# Substitutions in a nanobody designed against Thiamine S protein

The target is Thiamine S protein from Methanomicrobiaceae.

Target sequence: MRIKIKFYARFQEYFGSEIIKEIDNNSTDTLKSIAKSVTEDNPEGQAFIFDDAGNFYDYVILMKNGERIYSDDADEISAEDGDEIRIFPPVSGG

Starting nanobody, numbered sequentially rather than by an antibody scheme: EVQLVESGGGVVQPGGSLRLSCVASRISQVVLVMAWYRQTPGNQRDWLATISLKGSTSYADSVKGRFTVSRDNAKNTVYLQMNSLRPEDTALYYCRDGMQGYWGQGTLVTVSS

In silico complex, binder last:
Amino acid sequence: MRIKIKFYARFQEYFGSEIIKEIDNNSTDTLKSIAKSVTEDNPEGQAFIFDDAGNFYDYVILMKNGERIYSDDADEISAEDGDEIRIFPPVSGG
Amino acid sequence: EVQLVESGGGVVQPGGSLRLSCVASRISQVVLVMAWYRQTPGNQRDWLATISLKGSTSYADSVKGRFTVSRDNAKNTVYLQMNSLRPEDTALYYCRDGMQGYWGQGTLVTVSS
């Protein structure tokens, strides 16, 4: 299966705007495990998304196919072929 | 715009400890995420540790177990406690606002016998 991961704002500095991830069709990967996989080669950037316990920071905003996914649910949602995952930092309240 | 000022650098012997501070000013709100970096001459800045507003943390493998990041939100200040210092920790240390990307001026740490 083929998953598209898009990064926004400061996260693009570390990962670029888009990564295409190809996963075995038999995979049970979750949104959380996919996000960890695509960010693991950049520890600095990964450290702005995940804490050392392996959880998304509370300020990270996730969307799957245009719908908001809360970080607590990301470990329970499986990826599907053609999914688009968007990962945002918070907007500054200025 | 935010202004970041690091302090607490100095000269210590191997095995020693230092505590660095990073004060954020000229900001109407608490900084959401802050990170510490260090730089040696001729090299890029290396990420060391990140701390969120709520105190969740992440560390580079090279410093995990020796360095601790913490914050005092009432003072808009982030700290880096450095223990068991080694000569290779000699560097200019910077804090960075992780959302807006602003850097401080740096504070020098020298570890030598």

All structures and effects on binding are computed predictions, not measurements.

## 1. G98M

According to the prediction, G98M makes the binder better at holding the target. Gly98, in CDR3, only grazes target Arg10 and Phe48, whereas Met98 packs against Phe48 and forms a backbone hydrogen bond to Arg10. Binder Met99 also gains contact with Phe48, while binder Ala35 and Thr50 lose it. The benefit probably comes from covering the aromatic ring with flexible, nonpolar side chains. This variant becomes the template, the design on which further substitutions are made.

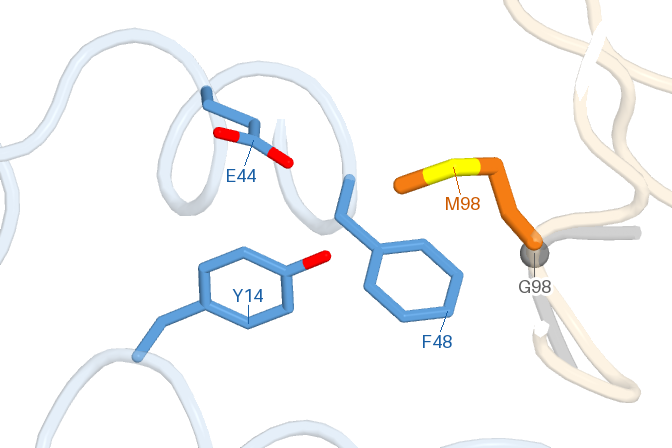
G98M beside target Tyr14, Glu44 and Phe48, with the old residue gray, the new one orange and target residues blue. In every panel, a dashed line is a polar contact in that particular model; the text counts only contacts that most of the models share.

## 2. Y59N and M98I

Consider Y59N with M98I. The pair is predicted to hurt binding severely. In the template, the backbone of binder Tyr59 in CDR2 hydrogen bonds to target Asp52, and Met98 engages target Arg10 and Phe48. The variant cannot be placed reliably on the target, so its contacts offer no explanation and neither substitution can be singled out. The template is kept.

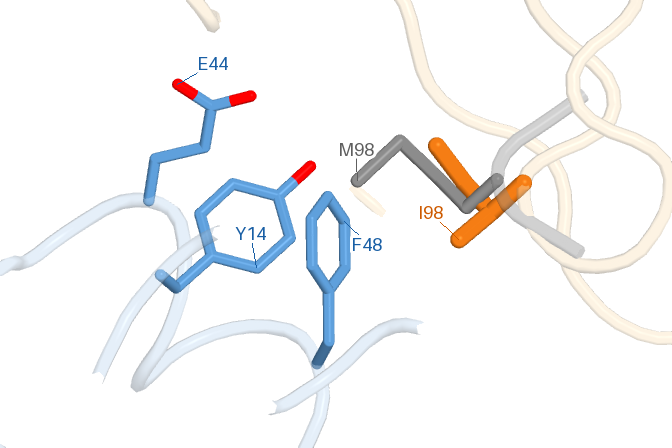
M98I with target Tyr14, Glu44 and Phe48.

## 3. S58A

With S58A swapped in, the nanobody ends up a stronger predicted binder. Ser58, in CDR2, lies against target Ala47 and Asp51 and hydrogen bonds to target Asp52. Alanine keeps the packing but gives up the bond. A partly buried hydroxyl must shed its water, and here the bond may not repay that cost. S58A joins the template.

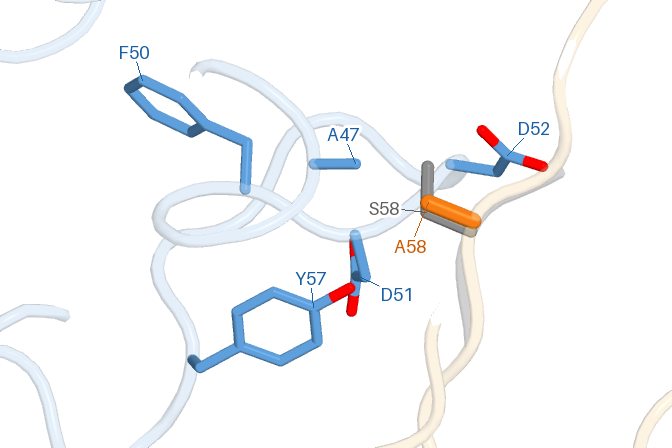
S58A with target Ala47, Phe50, Asp51, Asp52 and Tyr57.

## 4. Q29S

In the model, Q29S leaves the binder about as good at holding the target. Neither glutamine nor serine at this CDR1 position makes a lasting contact, so the interface has little to gain or lose. The substitution is not carried forward.

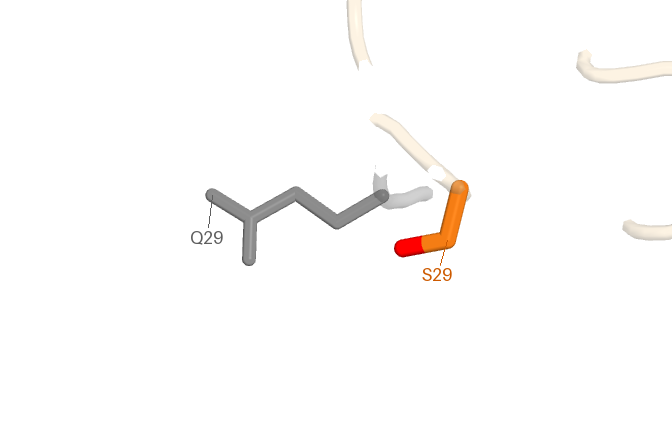
Q29S, with no target residue near enough to draw.

## 5. M99Y

The next substitution, M99Y, is predicted to hurt binding. Met99, in CDR3, rests on target Phe48 and Pro90. Tyrosine leaves Phe48 and lies along target Pro90, Val91 and Ser92, hydrogen bonding to their backbone. Despite these new bonds, a rigid aromatic ring may fit the site less well than a flexible methionine. The template retains Met99.

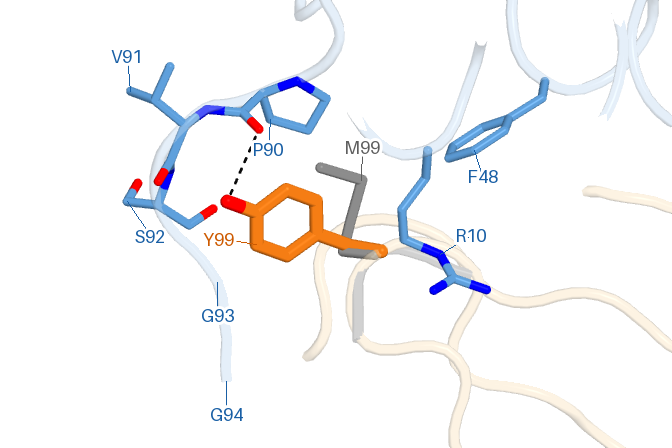
M99Y with target Arg10, Phe48, Pro90, Val91, Ser92, Gly93 and Gly94.

## 6. S28T and V33L

Swapping in S28T and V33L, both in CDR1, yields a stronger predicted binder. Position 28 has no persistent contact before or after. Val33 packs against target Phe48 and Tyr59, and the longer leucine also reaches target Tyr57, while binder Met99 gains contact with target Tyr59. Fuller packing of this aromatic patch is a plausible cause, although neither substitution is tested alone. Both enter the template.

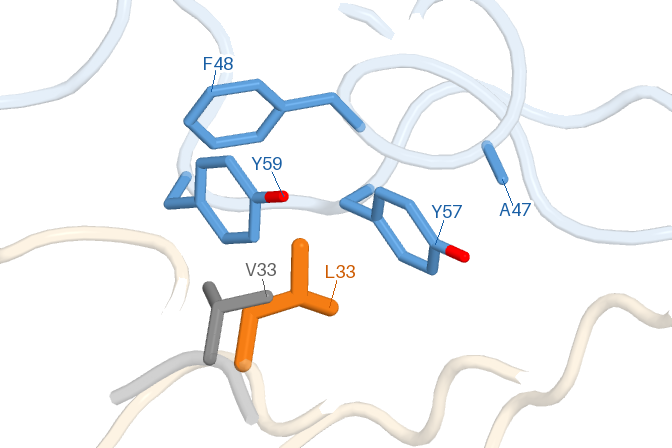
V33L with target Ala47, Phe48, Tyr57 and Tyr59.

## 7. T57H and M98D

According to the prediction, T57H with M98D makes the binder far worse at holding the target. His57, in CDR2, preserves the main-chain hydrogen bond with target Asp52. Asp98 still bonds through its backbone to target Arg10 and contacts target Phe48, but binder Arg96 loses its hydrogen bond to target Tyr14. Pressing a carboxylate against a nonpolar ring is probably costly, though the pairing leaves the cause uncertain. Neither substitution is kept.

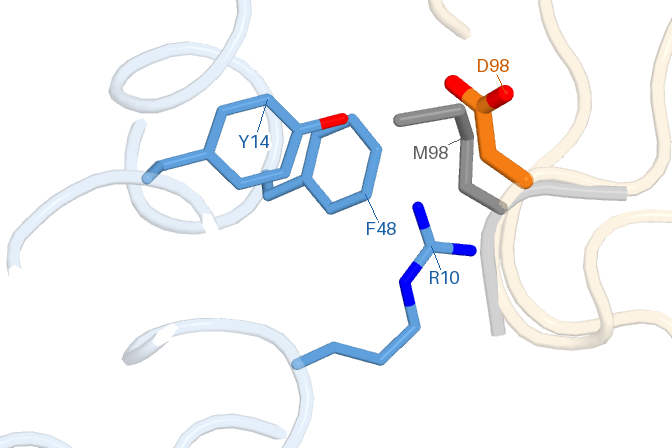
M98D with target Arg10, Tyr14 and Phe48.

## 8. M99F and Q100D

Consider M99F with Q100D, both in CDR3. Together they weaken predicted binding. Phe99 retains methionine's contacts with target Phe48, Tyr59 and Pro90, adding target Pro89 and a backbone hydrogen bond to target Arg10. Gln100 brushes target Arg10 and Ser92, and Asp100 only Arg10. Binder Arg96 again loses its bond to target Tyr14, which suggests that the loop accommodates the pair at some cost. The template is unchanged.

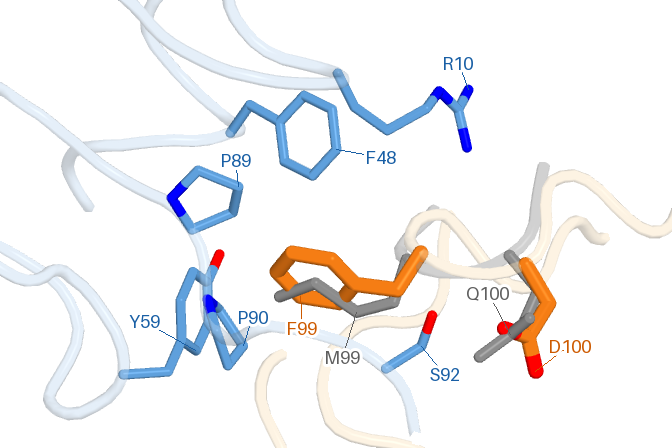
M99F and Q100D with target Arg10, Phe48, Tyr59, Pro89, Pro90 and Ser92.

## 9. T57V

With T57V swapped in, the nanobody is expected to bind much like the template. The hydrogen bond between binder position 57 and target Asp52 uses only backbone atoms and survives the loss of the hydroxyl. This tolerance points toward M98D as the larger problem in variant 7, although histidine is not tested alone. Thr57 stays.

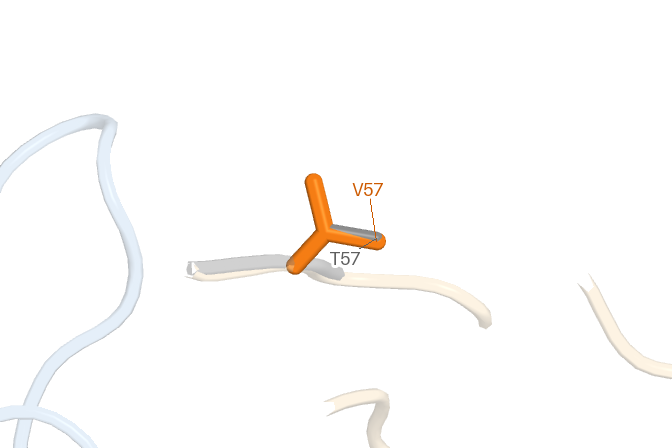
T57V, with no target residue close enough to be shown.

## 10. Q100D

By the prediction, Q100D alone makes the binder no better or worse at holding the target. Aspartate remains only marginally in touch with target Arg10, forming no salt bridge, and the faint contact with target Ser92 disappears. The loss in variant 8 therefore probably stems from M99F, alone or in combination. Gln100 is retained.

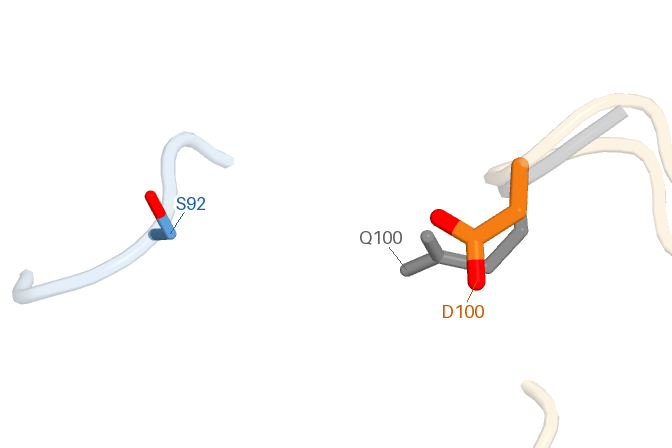
Q100D with target Ser92.

## 11. T50D

Next is T50D, in CDR2, which is predicted to hurt binding greatly. Thr50 only skims target Ala47 and Tyr57, and the variant has no dependable binding position from which to read contacts. A likely explanation is that aspartate brings a poorly solvated charge to the edge of the target's nonpolar patch. The template keeps threonine.

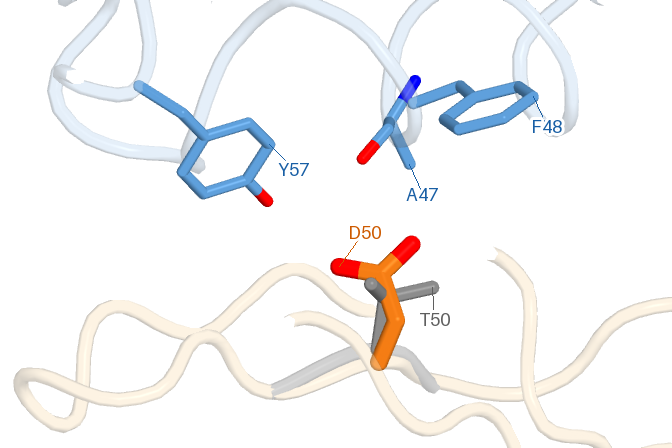
T50D laid onto the template's pose, with target Ala47, Phe48 and Tyr57.

## 12. L32E

Swapping in L32E leaves predicted binding about level with the template. Leu32, in CDR1, contacts target Tyr59 and Pro90. Glutamate keeps only the tyrosine contact, and binder Met99 loses its packing on target Phe48. The contacts do not explain why these losses are tolerated, though the carboxylate may remain exposed to water. Leu32 stays.

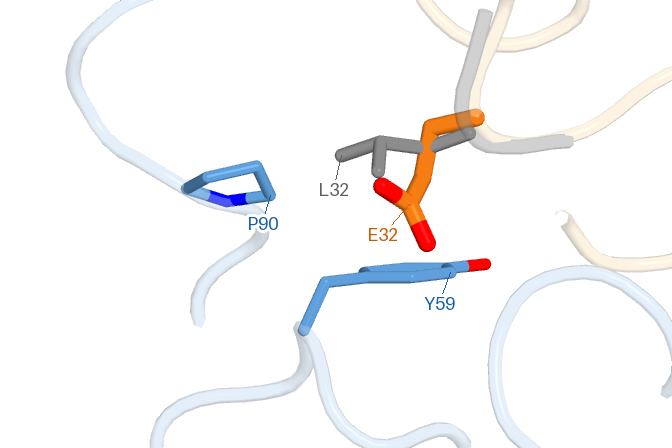
L32E with target Tyr59 and Pro90.

## 13. L33E and S52R

According to the model, L33E with S52R makes the binder much worse at holding the target. In the template, Leu33 covers target Phe48, Tyr57 and Tyr59, and Ser52 of CDR2 sits against target Tyr57. No trustworthy complex emerges for the variant. Charge on the aromatic patch, the bulk of arginine, or both could be responsible. The pair is dropped.

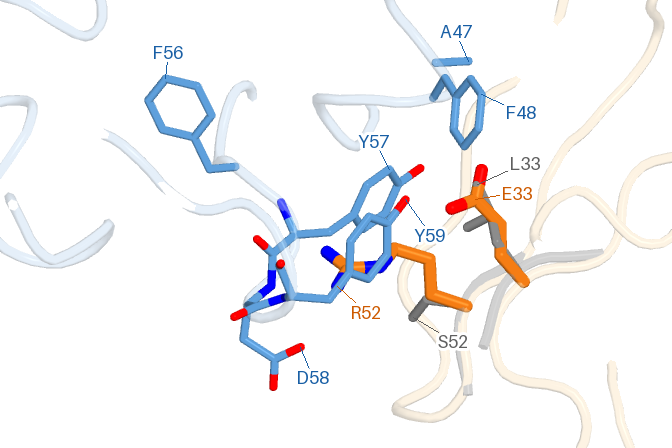
L33E and S52R laid onto the template's pose, with target Ala47, Phe48, Phe56, Tyr57, Asp58 and Tyr59.

## 14. L33S and Y59F

Take L33S with Y59F. The combination sharply reduces predicted binding. Ser33 contacts and hydrogen bonds to target Tyr59 but no longer reaches target Phe48 or Tyr57. Binder Phe59 preserves the backbone bond to target Asp52. The contacts suggest that lost nonpolar packing at position 33 outweighs the new polar bond, but a contribution from Y59F cannot be excluded. The template stands.

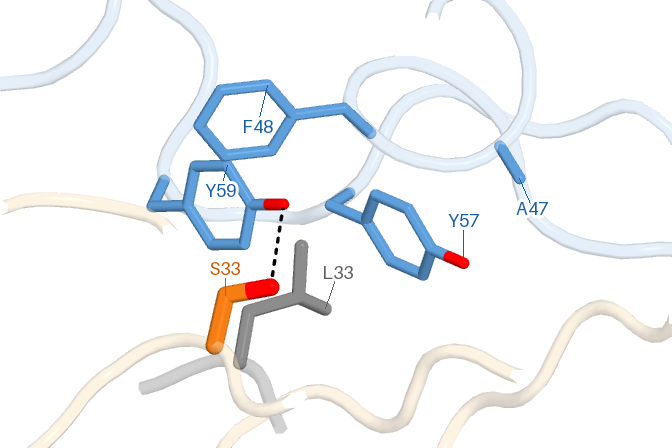
L33S with target Ala47, Phe48, Tyr57 and Tyr59.

## 15. Q100W

With Q100W in place, the nanobody ends up with about the template's predicted affinity. Like glutamine, tryptophan makes only glancing contact with target Arg10 and Ser92, so its large ring apparently finds little surface to cover. It is not adopted.

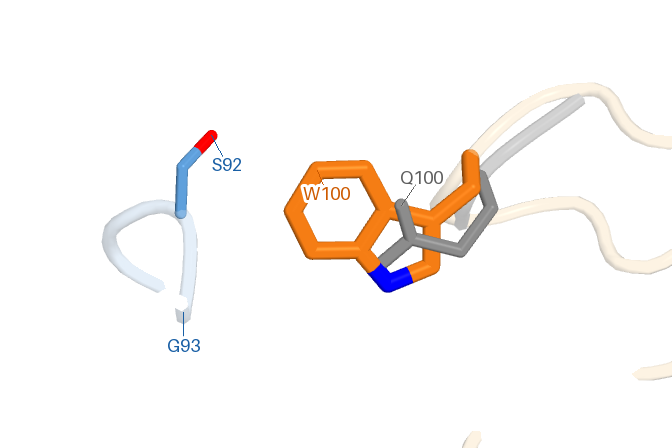
Q100W with target Ser92 and Gly93.

## 16. Q100F

According to the prediction, Q100F leaves the binder's hold on the target essentially unchanged. Phenylalanine trades the light contacts with target Arg10 and Ser92 for packing on target Gly93. That glycine lies near the end of the chain, which may be too mobile to provide useful support. Gln100 remains.

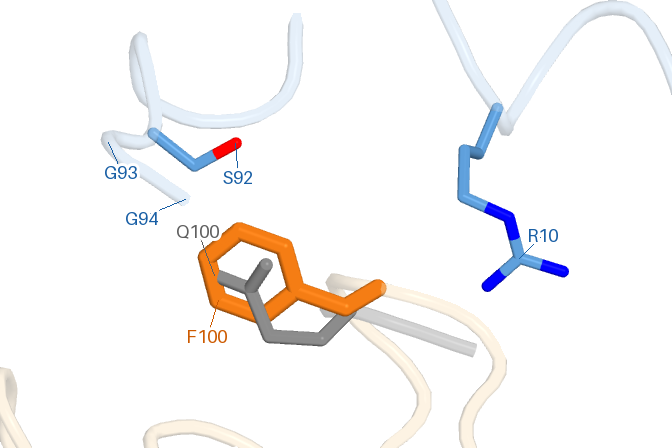
Q100F with target Arg10, Ser92, Gly93 and Gly94.

## 17. R96E

Consider the CDR3 charge reversal R96E. It is predicted to hurt binding. Arg96 hydrogen bonds to target Tyr14 while sitting near the like charge of target Arg10. Glutamate forms a salt bridge with Arg10 but loses the Tyr14 bond. That bond may matter more than the charge pairing, or nearby target Glu44 may disfavor another acid. Arg96 is kept.

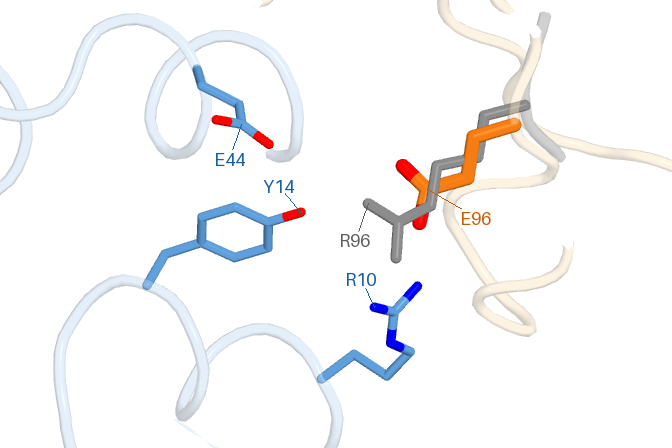
R96E with target Arg10, Tyr14 and Glu44.

## 18. Q29I and S56P

Swapping in Q29I and S56P gives a variant expected to bind about as well as the template. Gln29 faintly touches target Ser92 in this template, and isoleucine has no stable partner. In CDR2, Pro56 lies against target Asp51 and Tyr57 just as serine does, suggesting that the loop accepts proline's constrained backbone. Neither is carried forward.

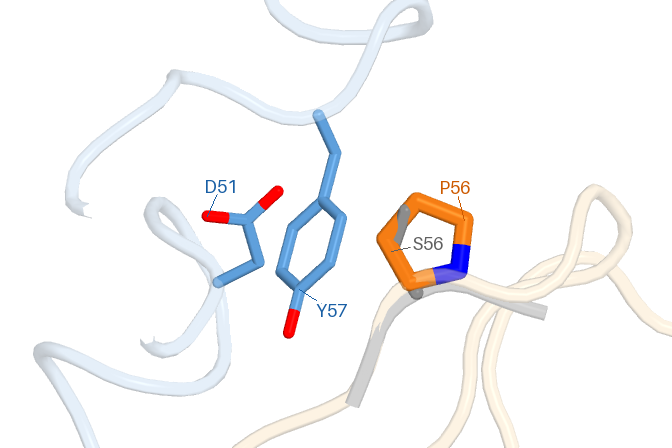
S56P with target Asp51 and Tyr57.

## 19. Y59R and Q100H

In the prediction, Y59R with Q100H makes the binder worse at holding the target. Binder Arg59 keeps the backbone bond to target Asp52 and adds a salt bridge with it, while His100 only brushes target Arg10. The tolerance of position 100 to other residues makes Y59R the likelier cause, but it is not isolated and the contacts do not explain the loss. The template is retained.

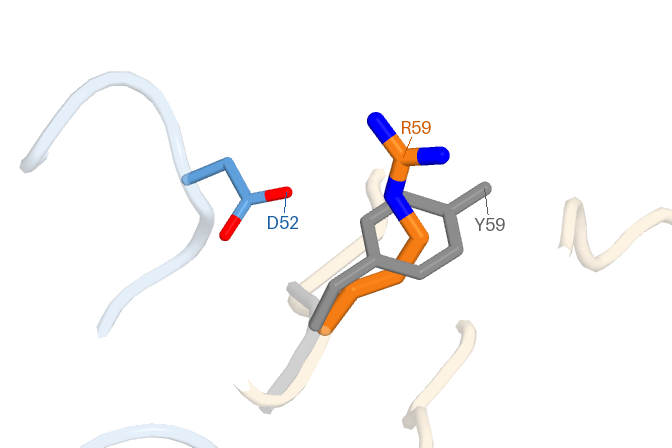
Y59R with target Asp52.

## The resulting design and what the target favors

The best design is variant 6, which carries S28T, V33L, S58A and G98M. It is predicted to bind far better than the starting nanobody, and its interface is modelled with confidence.

Final sequence: EVQLVESGGGVVQPGGSLRLSCVASRITQVVLLMAWYRQTPGNQRDWLATISLKGSTAYADSVKGRFTVSRDNAKNTVYLQMNSLRPEDTALYYCRDMMQGYWGQGTLVTVSS

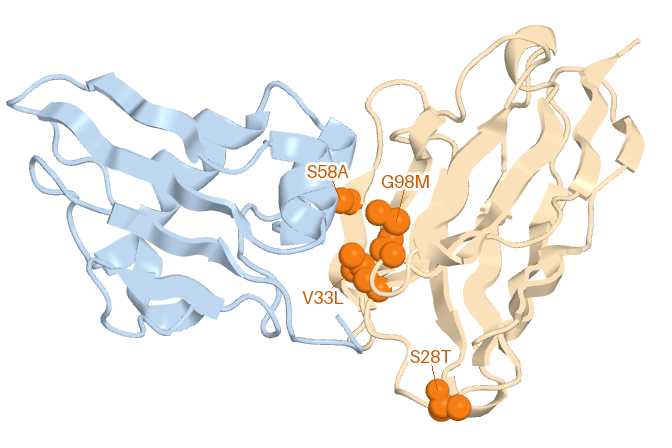
The final complex, with the target pale blue, the binder pale orange and side chains that differ from the start as orange spheres.

The predictions favor nonpolar, aliphatic side chains over the target's aromatic patch of Phe48, Tyr57 and Tyr59: leucine at binder position 33 and methionine at 98 and 99. Nearby, they prefer alanine to serine at binder position 58, and arginine, bonded to target Tyr14, to glutamate at 96.

The backbone of binder positions 57 and 59 holds target Asp52. Position 57 accepts threonine or valine, whereas every variant replacing binder Tyr59 fares worse, always alongside another substitution. Binder Tyr37 and Trp47 engage the helix around target Glu44, and binder Lys54 pairs with target Asp58, but these positions are untested. Binder positions 29, 32, 56 and 100 tolerate change without evident gain.

The predictions argue against charge at binder position 50 and aromatic rings at 99. On the evidence of paired substitutions, they also disfavor small polar or charged residues at 33 and an acid at 98. An added hydrogen bond or salt bridge is no assurance of better predicted binding, and the modelled interface does best when the aromatic patch stays covered by well-fitting nonpolar side chains.